# Nanobody substitutions against cytidylate kinase

The target is cytidylate kinase from Eubacteriales.

Target sequence: MNKVITISREFGSGGRELGALIAQRFHIPFYDKELIFLAAQGNTLSAEVIEQYEEHLQLNTLWSAGQNLLPFYQQPITDQIYFRQCEIIRKLAEKGPCVIVGRCADKVLDDALCIFAYADMKARIERKIRQGIPGSVQEVEHHIKEIDKKRRHYYEHYTDVKWGDIKNYHLCINTTHNSLEGCADAVAVFAEHFRR

Starting nanobody, numbered sequentially along the chain: QVQLVETGGGLVQPGGSLKLSCAASGSIFVIYAMGWYRQAPGKQRELVATMFNDLPIFSEDSVKGRFTISRDNAKNTVYLQMNSLKPEDTAVYYCNAIAIGEGTTRYWGQGTQVTVSS

Co-folded model of the target and the binder:
């Protein structure tokens, strides 16, 4: 594999997990928005912040319950933080092939294979409930819509491009009716035949 | 379903070196992070160093310049090269990993003893 793969995704579609499977399949590094955010902090991180972040990763289902797990994770993104994250994304891509999930990486990089993962709302709710997100079906659905709205706003604000428009991606994959492993197989075949 | 096995601990004189290894095995998608914690007698467990993927994100101030964390992604193995060891480094060293599978799960090893004594 000689390309950077970017994954944009709807919340609850399994796009992060799909990205990890693709990275494993090609034996290439996997980066997501949280890792990019940590890297953008530079040398200001403390052991306490790292330990809280590790706990957050383990308890990712509590995010939707309204728990305030990480102070820096809930703070607004400034333009300075955005541009620092873009710098990190470019450095990661220069090191070699990798999978990058989120953070407008598809528009920060000129030469990536750009993927968008989506799924039906019912499947997205079921995935998040299986992952332990508390609340009624209606509360989970509302949270899913709020996260997608925030992702769309962030992306469109910084890129001036419509989030999730099929014309902006090389492959859009619906994870509703296939295992994530099956979806990763499809992406692997597409990527192997992908030409500049 | 991930198992972590630490090796490389032992008794060493002040100023000596040890290299700790921790191998992850089992059914995993991706090891997202691997790192080292230590616990001295009568003290709380503390973070020593951690790598997120191939990025060395953190090293504790008291070990900077002496300890180096590294990872072999093909073997799902993290290393801690410990140089210029001091009696204060005496502790049980625990491997830690965060893996992405069907969900995200944190795993701990059983620990390996490092003793720095003349």
């Amino acid at each position: 594999m000689n390309k950077v793969i970017t994954i944009s995704r709807e919340f609850g579609s399994g796009g992060r997990e799909l990205g990890a499977l693709i990275a494993q399949r090609f034996h290439i590094p996997f980066y997501d928005k949280e890792l990019i955010f940590l890297a953008a902090q530079g040398n200001t991180l403390s052991a306490e912040v790292i330990e809280q972040y590790e706990e957050h990763l383990q308890l990712n289902t509590l995010w939707s319950a309204g728990q305030n797990l990480l102070p820096f994770y809930q703070q607004p993104i400034t333009d300075q933080i955005y541009f620092r994250q873009c710098e990190i994304i470019r450095k990661l891509a220069e090191k070699g092939p990798c999978v990058i999930v989120g953070r407008c990486a598809d528009k920060v990089l000129d030469d990536a294979l750009c993927i968008f993962a989506y799924a039906d709302m019912k499947a997205r709710i079921e995935r998040k409930i299986r992952q332990g997100i508390p609340g009624s079906v209606q509360e989970v659905e509302h949270h899913i819509k709020e996260i997608d709205k925030k992702r769309r706003h962030y992306y469109e604000h910084y890129t001036d491009v419509k989030w999730g428009d099929i014309k902006n991606y090389h492959l859009c994959i619906n994870t509703t009716h296939n295992s994530l492993e099956g979806c990763a197989d499809a992406v692997a075949v597409f990527a192997e035949h992908f030409r500049r | 379903q991930v198992q972590l096995v630490e090796t490389g601990g032992g008794l060493v004189q002040p100023g000596g070196s040890l290299k700790l290894s921790c191998a992850a095995s089992g059914s995993i998608f991706v090891i997202y992070a691997m790192g080292w914690y230590r616990q001295a007698p009568g003290k709380q467990r503390e973070l020593v160093a951690t790598m997120f993927n191939d990025l060395p994100i953190f090293s504790e101030d008291s070990v900077k310049g002496r300890f180096t964390i590294s990872r072999d992604n093909a073997k799902n193995t993290v290393y801690l090269q410990m140089n210029s060891l001091k009696p204060e480094d005496t502790a049980v060293y625990y491997c830690n990993a965060i893996a992405i599978g069907e969900g995200t799960t944190r795993y701990w090893g059983q620990g390996t003893q490092v003793t720095v004594s003349s």

Every structure and binding effect here is computed rather than measured.

## Mutant 1

The binder's Val30 touches target Ala20, while its Asn53 touches target Pro29 and Tyr31 and hydrogen-bonds to the Phe30 backbone. What follows from changing valine 30 to threonine and asparagine 53 to glycine?

Prediction: The modelled interface deteriorates, and the starting design remains the incumbent, the best so far. No reliable pose emerges. Glycine may give up packing and loosen the loop, though threonine could also contribute.

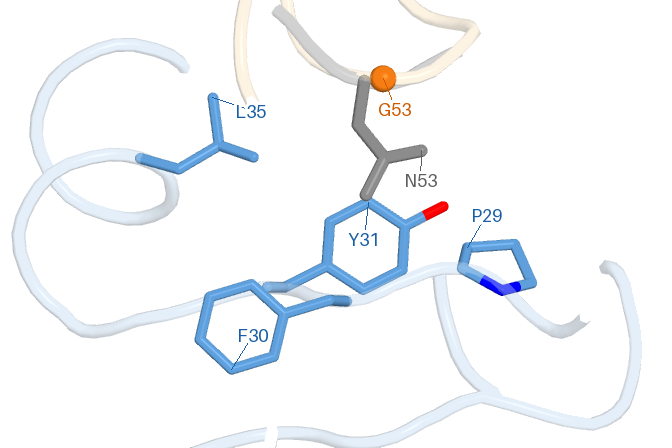
Asparagine 53 to glycine, overlaid on the earlier pose near target Pro29, Phe30 and Tyr31 (old side chain gray, new orange, target blue). Throughout, dashed lines are the polar contacts of just the one model drawn; the discussion ignores those that don't recur across predictions.

## Mutant 2

Binder Phe29 touches target Leu21 and hydrogen-bonds through its backbone to Gln24; binder Val30 meets target Ala20. How do phenylalanine 29 to asparagine and valine 30 to isoleucine fare?

Prediction: Predicted affinity is about the same, so the incumbent stays. Asn29 makes no lasting contact, while Ile30 reaches target Ala23 and Gln24, perhaps offsetting the loss.

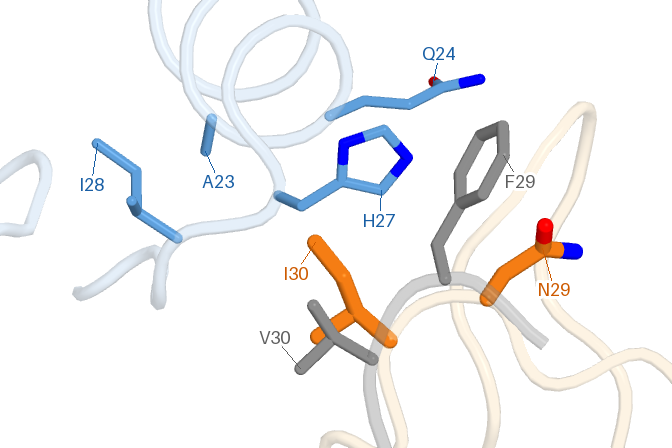
Phenylalanine 29 to asparagine and valine 30 to isoleucine near target Ala23 and Gln24, with the old binder overlaid on the new pose.

## Mutant 3

Binder Phe52 lies against target Leu35, Tyr53 and Leu57, and binder Phe58 against target Ser46, Ala47 and Ile50. What about phenylalanine 52 to methionine with phenylalanine 58 to isoleucine?

Prediction: The mutant underperforms in silico and cannot be placed with confidence. Both replacements are hydrophobic, suggesting that shape matters at one or both sites.

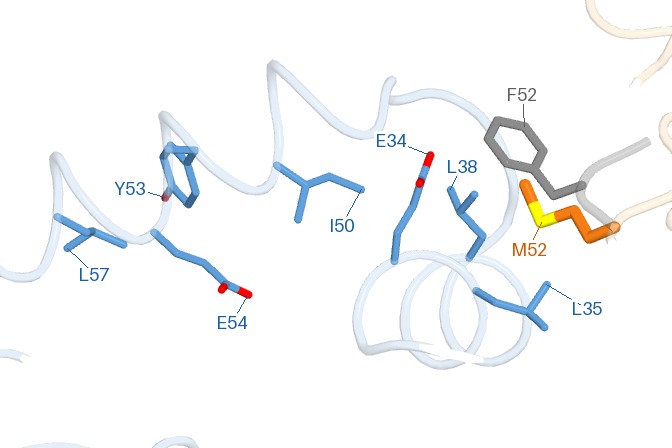
Phenylalanine 52 to methionine near target Leu35, Tyr53 and Leu57.

## Mutant 4

Binder Tyr32 touches target Phe30, Asp32 and Leu57 and hydrogen-bonds to Asp32 and Tyr53. Binder Asn53 meets target Pro29, Phe30 and Tyr31. What do tyrosine 32 to asparagine and asparagine 53 to methionine do?

Prediction: Predicted affinity is far lower, with no dependable pose. Asparagine is probably too short to replace tyrosine, although the two effects cannot be separated.

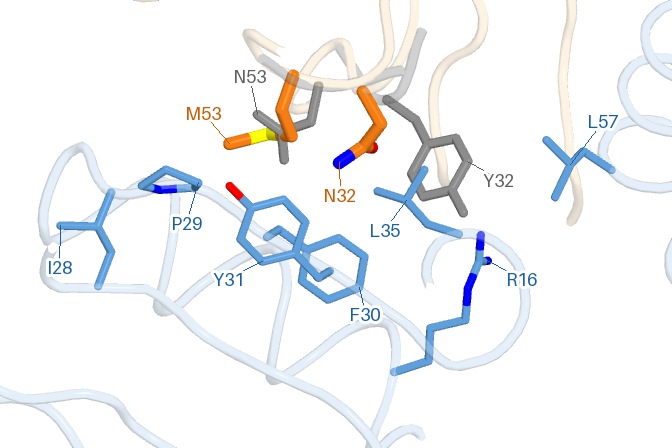
Tyrosine 32 to asparagine and asparagine 53 to methionine, overlaid on the earlier pose near target Pro29, Phe30 and Tyr31.

## Mutant 5

In the binder's CDR2 loop, Ile57 touches target Leu35. In CDR3, Arg106 forms a salt bridge with target Glu54 and touches Gln58. How do isoleucine 57 to phenylalanine and arginine 106 to tyrosine fare?

Prediction: The modelled interface improves, and both substitutions enter the incumbent. Phe57 rests against target Leu38, Ala39, Gly42, Asn43 and Leu45, and Tyr106 against target Leu57.

The pose shifts. Binder Phe58 gains backbone-to-backbone hydrogen bonds with target Asn43 and Leu45, and binder Asp61 bonds to target Thr44. Binder Tyr32 loses target Tyr53 and Leu57, and binder Tyr37 loses its hydrogen bond to target Glu54. Broader aromatic packing and backbone pairing plausibly outweigh these losses and the salt bridge, but neither substitution earns sole credit.

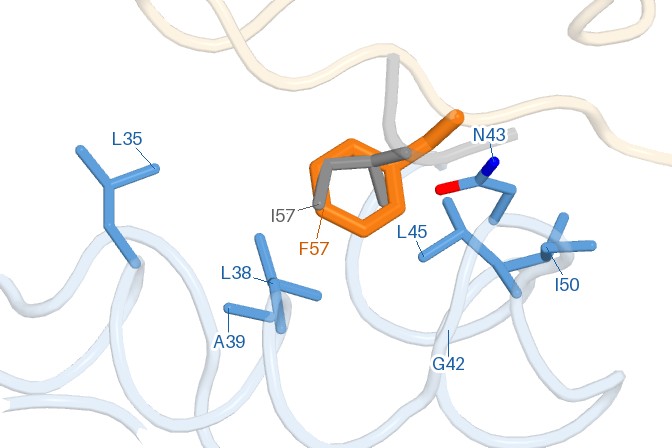
Isoleucine 57 to phenylalanine near target Leu38, Ala39, Gly42, Asn43 and Leu45.

## Mutant 6

Binder Tyr32 now touches target Phe30, Asp32 and Leu35, hydrogen-bonding to Asp32. Binder Phe58 pairs with the target backbone at Asn43 and Leu45. What follows from tyrosine 32 to glutamate and phenylalanine 58 to histidine?

Prediction: This mutant is far less likely to bind, by the model, and its placement is uncertain. Target Asp32 may repel the glutamate; histidine's share is unknown.

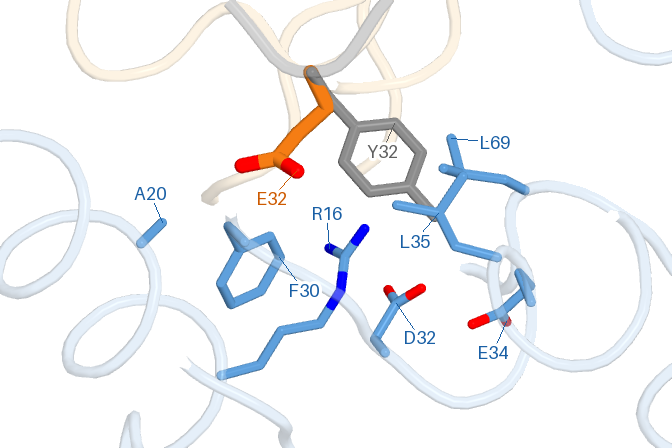
Tyrosine 32 to glutamate, overlaid on the earlier pose near target Phe30, Asp32 and Leu35.

## Mutant 7

Binder Phe58 bonds through its backbone to target Asn43 and Leu45. Binder Glu102 makes a salt bridge with target Arg130 and a backbone hydrogen bond to Gln131. What about phenylalanine 58 to methionine with glutamate 102 to aspartate?

Prediction: The pair outperforms the incumbent in silico and is carried forward. Met58 preserves the backbone pairing, which evidently needs no ring. Asp102 keeps the salt bridge, nestles against target Arg130 and hydrogen-bonds to Gln131. Target Thr44 loses its bond to binder Asp61 but meets binder Glu60. The shorter acid may fit more snugly, though its effect is not isolated.

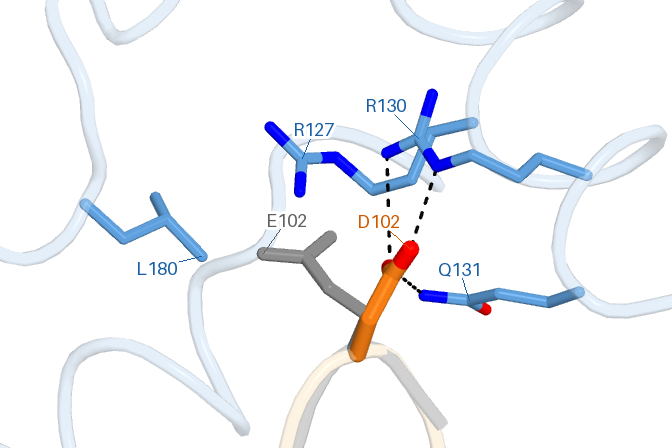
Glutamate 102 to aspartate near target Arg127, Arg130 and Gln131.

## Mutant 8

Binder Asn53, in CDR2, touches target Pro29 and hydrogen-bonds to the Phe30 backbone. What does asparagine 53 to threonine do alone?

Prediction: Predicted affinity is higher, making this the incumbent. Thr53 gives up the hydrogen bond and leans on target Phe30 and Leu35. Binder Tyr32 and Ile98 gain contact with target Leu69, and Ile98 also with target Tyr53. Threonine's compact, partly nonpolar side chain probably suits this hydrophobic patch better than an amide.

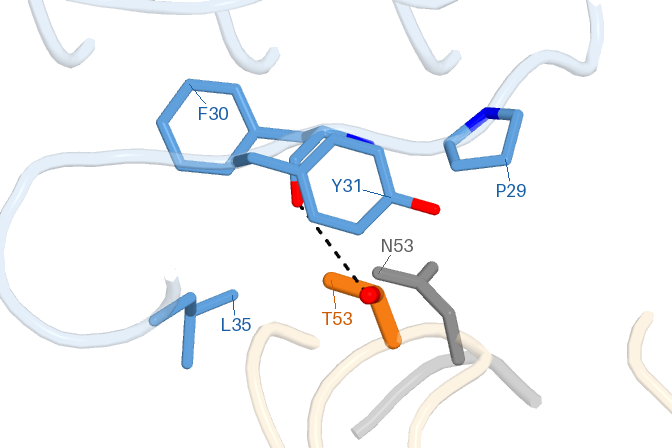
Asparagine 53 to threonine near target Pro29, Phe30, Tyr31 and Leu35.

## Mutant 9

Binder Leu55 touches target Tyr31, and binder Ile100 sits among target Arg16, Glu17, Ala20 and Phe30. How do leucine 55 to alanine and isoleucine 100 to glutamine fare?

Prediction: The modelled interface deteriorates sharply, leaving no convincing pose. Shortening one side chain and making the other polar probably sacrifices hydrophobic packing; either could dominate.

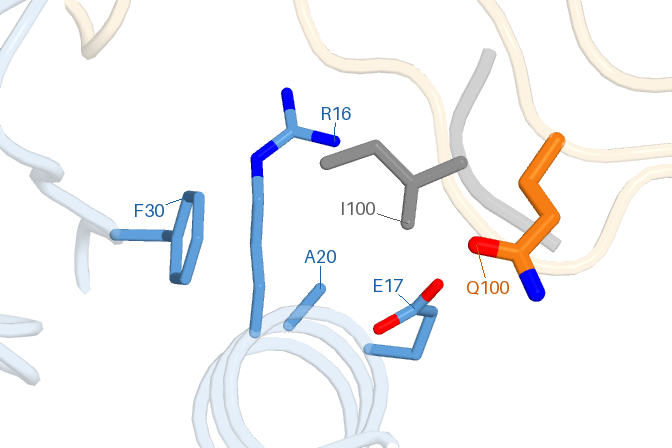
Isoleucine 100 to glutamine, overlaid on the earlier pose near target Arg16, Glu17, Ala20 and Phe30.

## Mutant 10

Binder Tyr32, in CDR1, contacts target Phe30, Asp32, Leu35 and Leu69 and hydrogen-bonds to Asp32. What is the effect of tyrosine 32 to methionine?

Prediction: By the model, binding is far less likely, and no pose is trustworthy. Methionine lacks both ring and hydroxyl, so hydrophobicity alone appears insufficient.

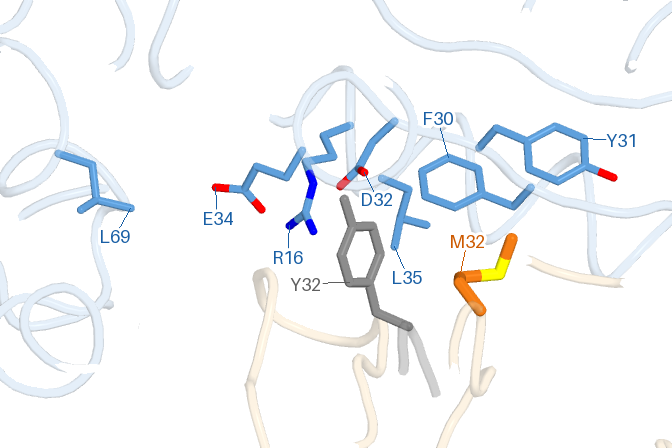
Tyrosine 32 to methionine near target Phe30, Asp32, Leu35 and Leu69.

## Mutant 11

The incumbent's Tyr32 bonds to target Asp32 beside Phe30, Leu35 and Leu69. What about tyrosine 32 to tryptophan?

Prediction: The mutant greatly underperforms in silico, without a clear placement. Tryptophan is aromatic, but may be too bulky or hold its hydrogen-bond donor out of position for target Asp32.

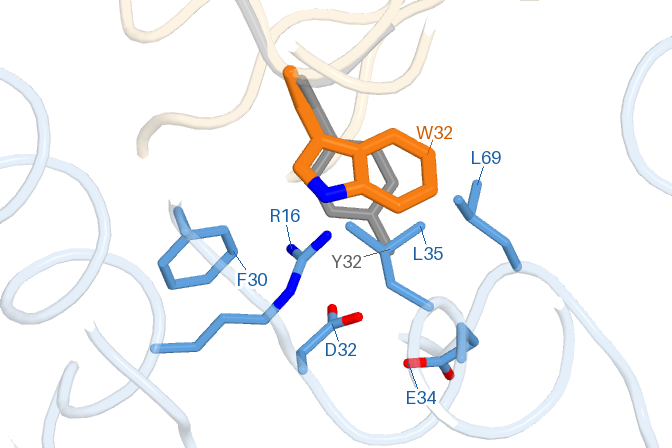
Tyrosine 32 to tryptophan, overlaid on the earlier pose near target Phe30, Asp32 and Leu69.

## Mutant 12

Binder Tyr32 occupies the patch around target Phe30 and Asp32, while binder Phe57 covers target Leu38, Ala39, Gly42, Asn43 and Leu45. What do tyrosine 32 to arginine and phenylalanine 57 to lysine do?

Prediction: Predicted affinity is much lower, and the pose is unresolved. Flexible, charged side chains probably replace the rings poorly at one or both of these largely nonpolar sites, even with target Asp32 nearby.

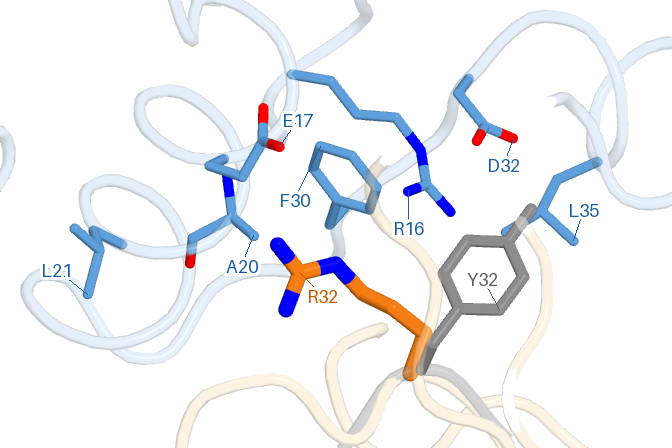
Tyrosine 32 to arginine, overlaid on the earlier pose near target Arg16, Phe30 and Asp32.

## Mutant 13

With binder Tyr32 still against target Phe30, Asp32, Leu35 and Leu69, how does tyrosine 32 to alanine fare?

Prediction: The modelled interface deteriorates severely, with no credible pose. Alanine is unlikely to clash, so the loss suggests that tyrosine's packing and hydrogen bond actively support the complex.

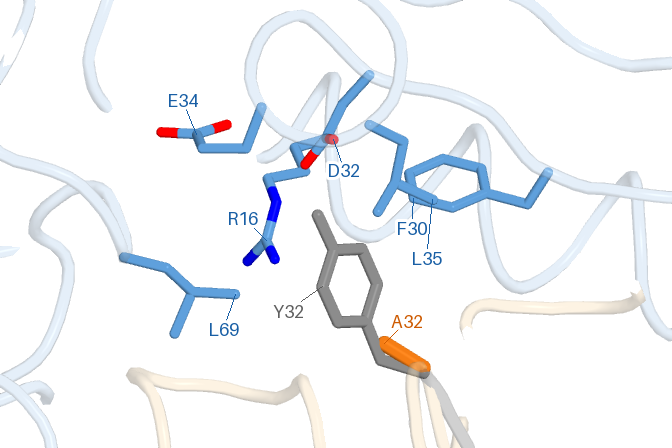
Tyrosine 32 to alanine, overlaid on the earlier pose near target Phe30, Asp32 and Leu35.

## Mutant 14

The backbone of binder Phe29 bonds to target Gln24, and binder Phe52 sits among target Leu35, Leu38, Tyr53 and Leu69. What follows from phenylalanine 29 to serine and phenylalanine 52 to tryptophan?

Prediction: In silico, the pair underperforms by a wide margin and lacks a reliable orientation. Tryptophan may overfill a site shaped for phenylalanine, although serine could also disturb CDR1.

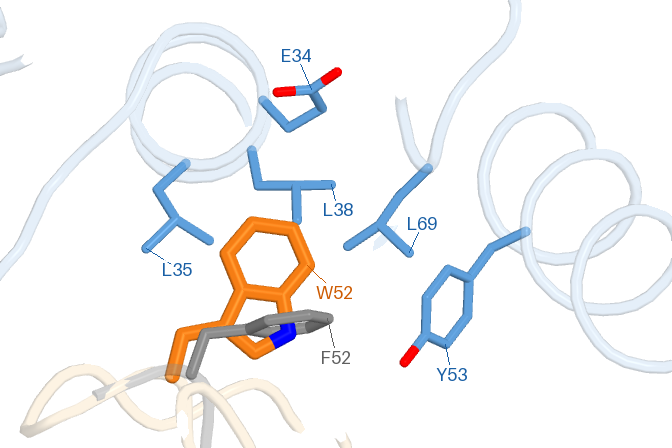
Phenylalanine 52 to tryptophan, overlaid on the earlier pose near target Leu35, Leu38, Tyr53 and Leu69.

## Mutant 15

Binder Phe57 lies between target Leu38 and Leu45, and binder Asp102 engages target Arg130 and Gln131. What about phenylalanine 57 to asparagine with aspartate 102 to glutamate?

Prediction: The model finds binding much less likely and settles on no firm pose. Earlier incumbents carried Glu102, so losing the ring's broad packing seems the likelier main cause.

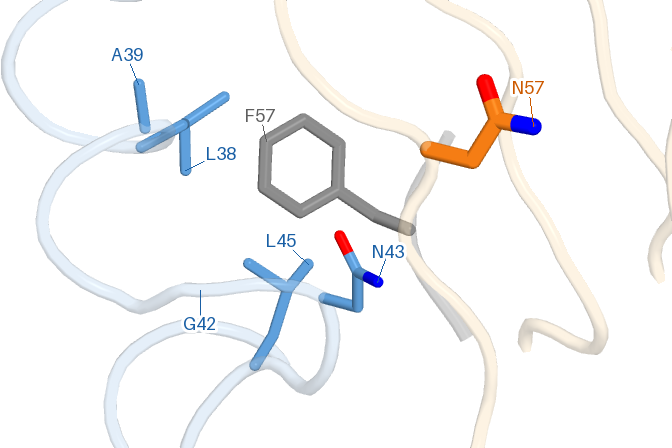
Phenylalanine 57 to asparagine, overlaid on the earlier pose near target Leu38, Gly42 and Leu45.

## Mutant 16

Binder Ile98 touches target Tyr53 and Leu69, while binder Asp102 pairs with target Arg130. How do isoleucine 98 to leucine and aspartate 102 to glutamate fare?

Prediction: Predicted affinity is far lower, and the placement is doubtful. The contacts do not explain so large a loss from such conservative substitutions.

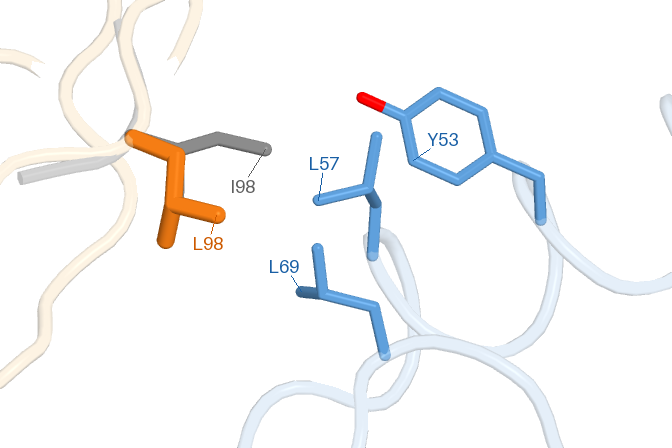
Isoleucine 98 to leucine, overlaid on the earlier pose near target Tyr53, Leu57 and Leu69.

## Mutant 17

Binder Ile98 meets target Tyr53 and Leu69, and binder Asp102 meets target Arg130 and Gln131. What do isoleucine 98 to threonine and aspartate 102 to isoleucine do?

Prediction: The modelled interface deteriorates greatly. Neither new residue holds a consistent contact, and the pose shifts. Binder Leu55 gains target Leu92, but binder Val30 leaves target Ala20, and binder Tyr32 no longer rests against target Asp32 or Leu69. Losing the salt bridge, the hydrophobic contact or both probably unseats CDR3.

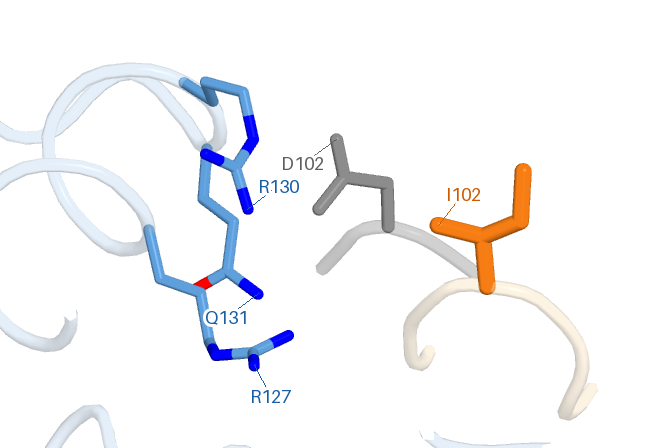
Aspartate 102 to isoleucine near target Arg127, Arg130 and Gln131.

## The final design

Mutant 8 is the overall best, far outperforming the start in silico with a confidently modelled interface. It carries asparagine 53 to threonine, isoleucine 57 to phenylalanine, phenylalanine 58 to methionine, glutamate 102 to aspartate and arginine 106 to tyrosine.

Final sequence: QVQLVETGGGLVQPGGSLKLSCAASGSIFVIYAMGWYRQAPGKQRELVATMFTDLPFMSEDSVKGRFTISRDNAKNTVYLQMNSLKPEDTAVYYCNAIAIGDGTTYYWGQGTQVTVSS

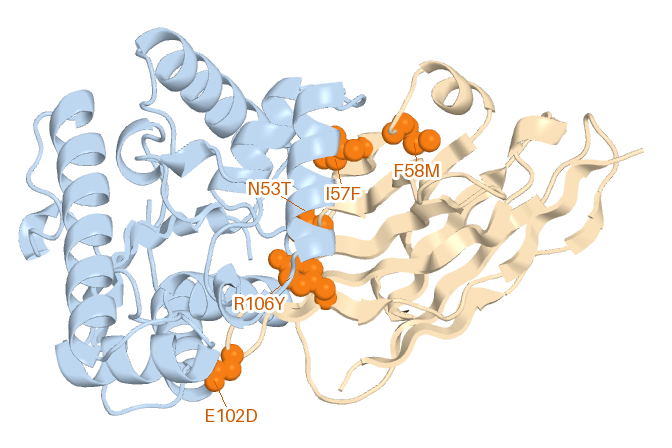
The final complex, with the target pale blue, the binder pale orange and side chains that differ from the start as orange spheres.

## What this target wants

The predictions most clearly favor tyrosine at binder position 32, combining nonpolar packing with a hydrogen bond to target Asp32. Methionine, tryptophan and alanine each sharply lower predicted affinity. Threonine at binder position 53, against target Phe30 and Leu35, is the only gain shown in isolation.

Paired substitutions give less certain guidance. The predictions favor binder Phe52 and Ile98 against target Tyr53 and Leu69, binder Phe57 against target Leu38 and Leu45, and binder Tyr106 beside target His56, Leu57 and Leu69. They also favor hydrophobic residues at binder positions 55 and 100, and aspartate at 102 facing target Arg130. Binder position 58 contributes through its backbone and accepts methionine.

The predictions argue against replacing binder Tyr32, putting charged or small polar residues at position 57, or assuming that similar chemistry makes a substitution safe at positions 52, 98 and 102.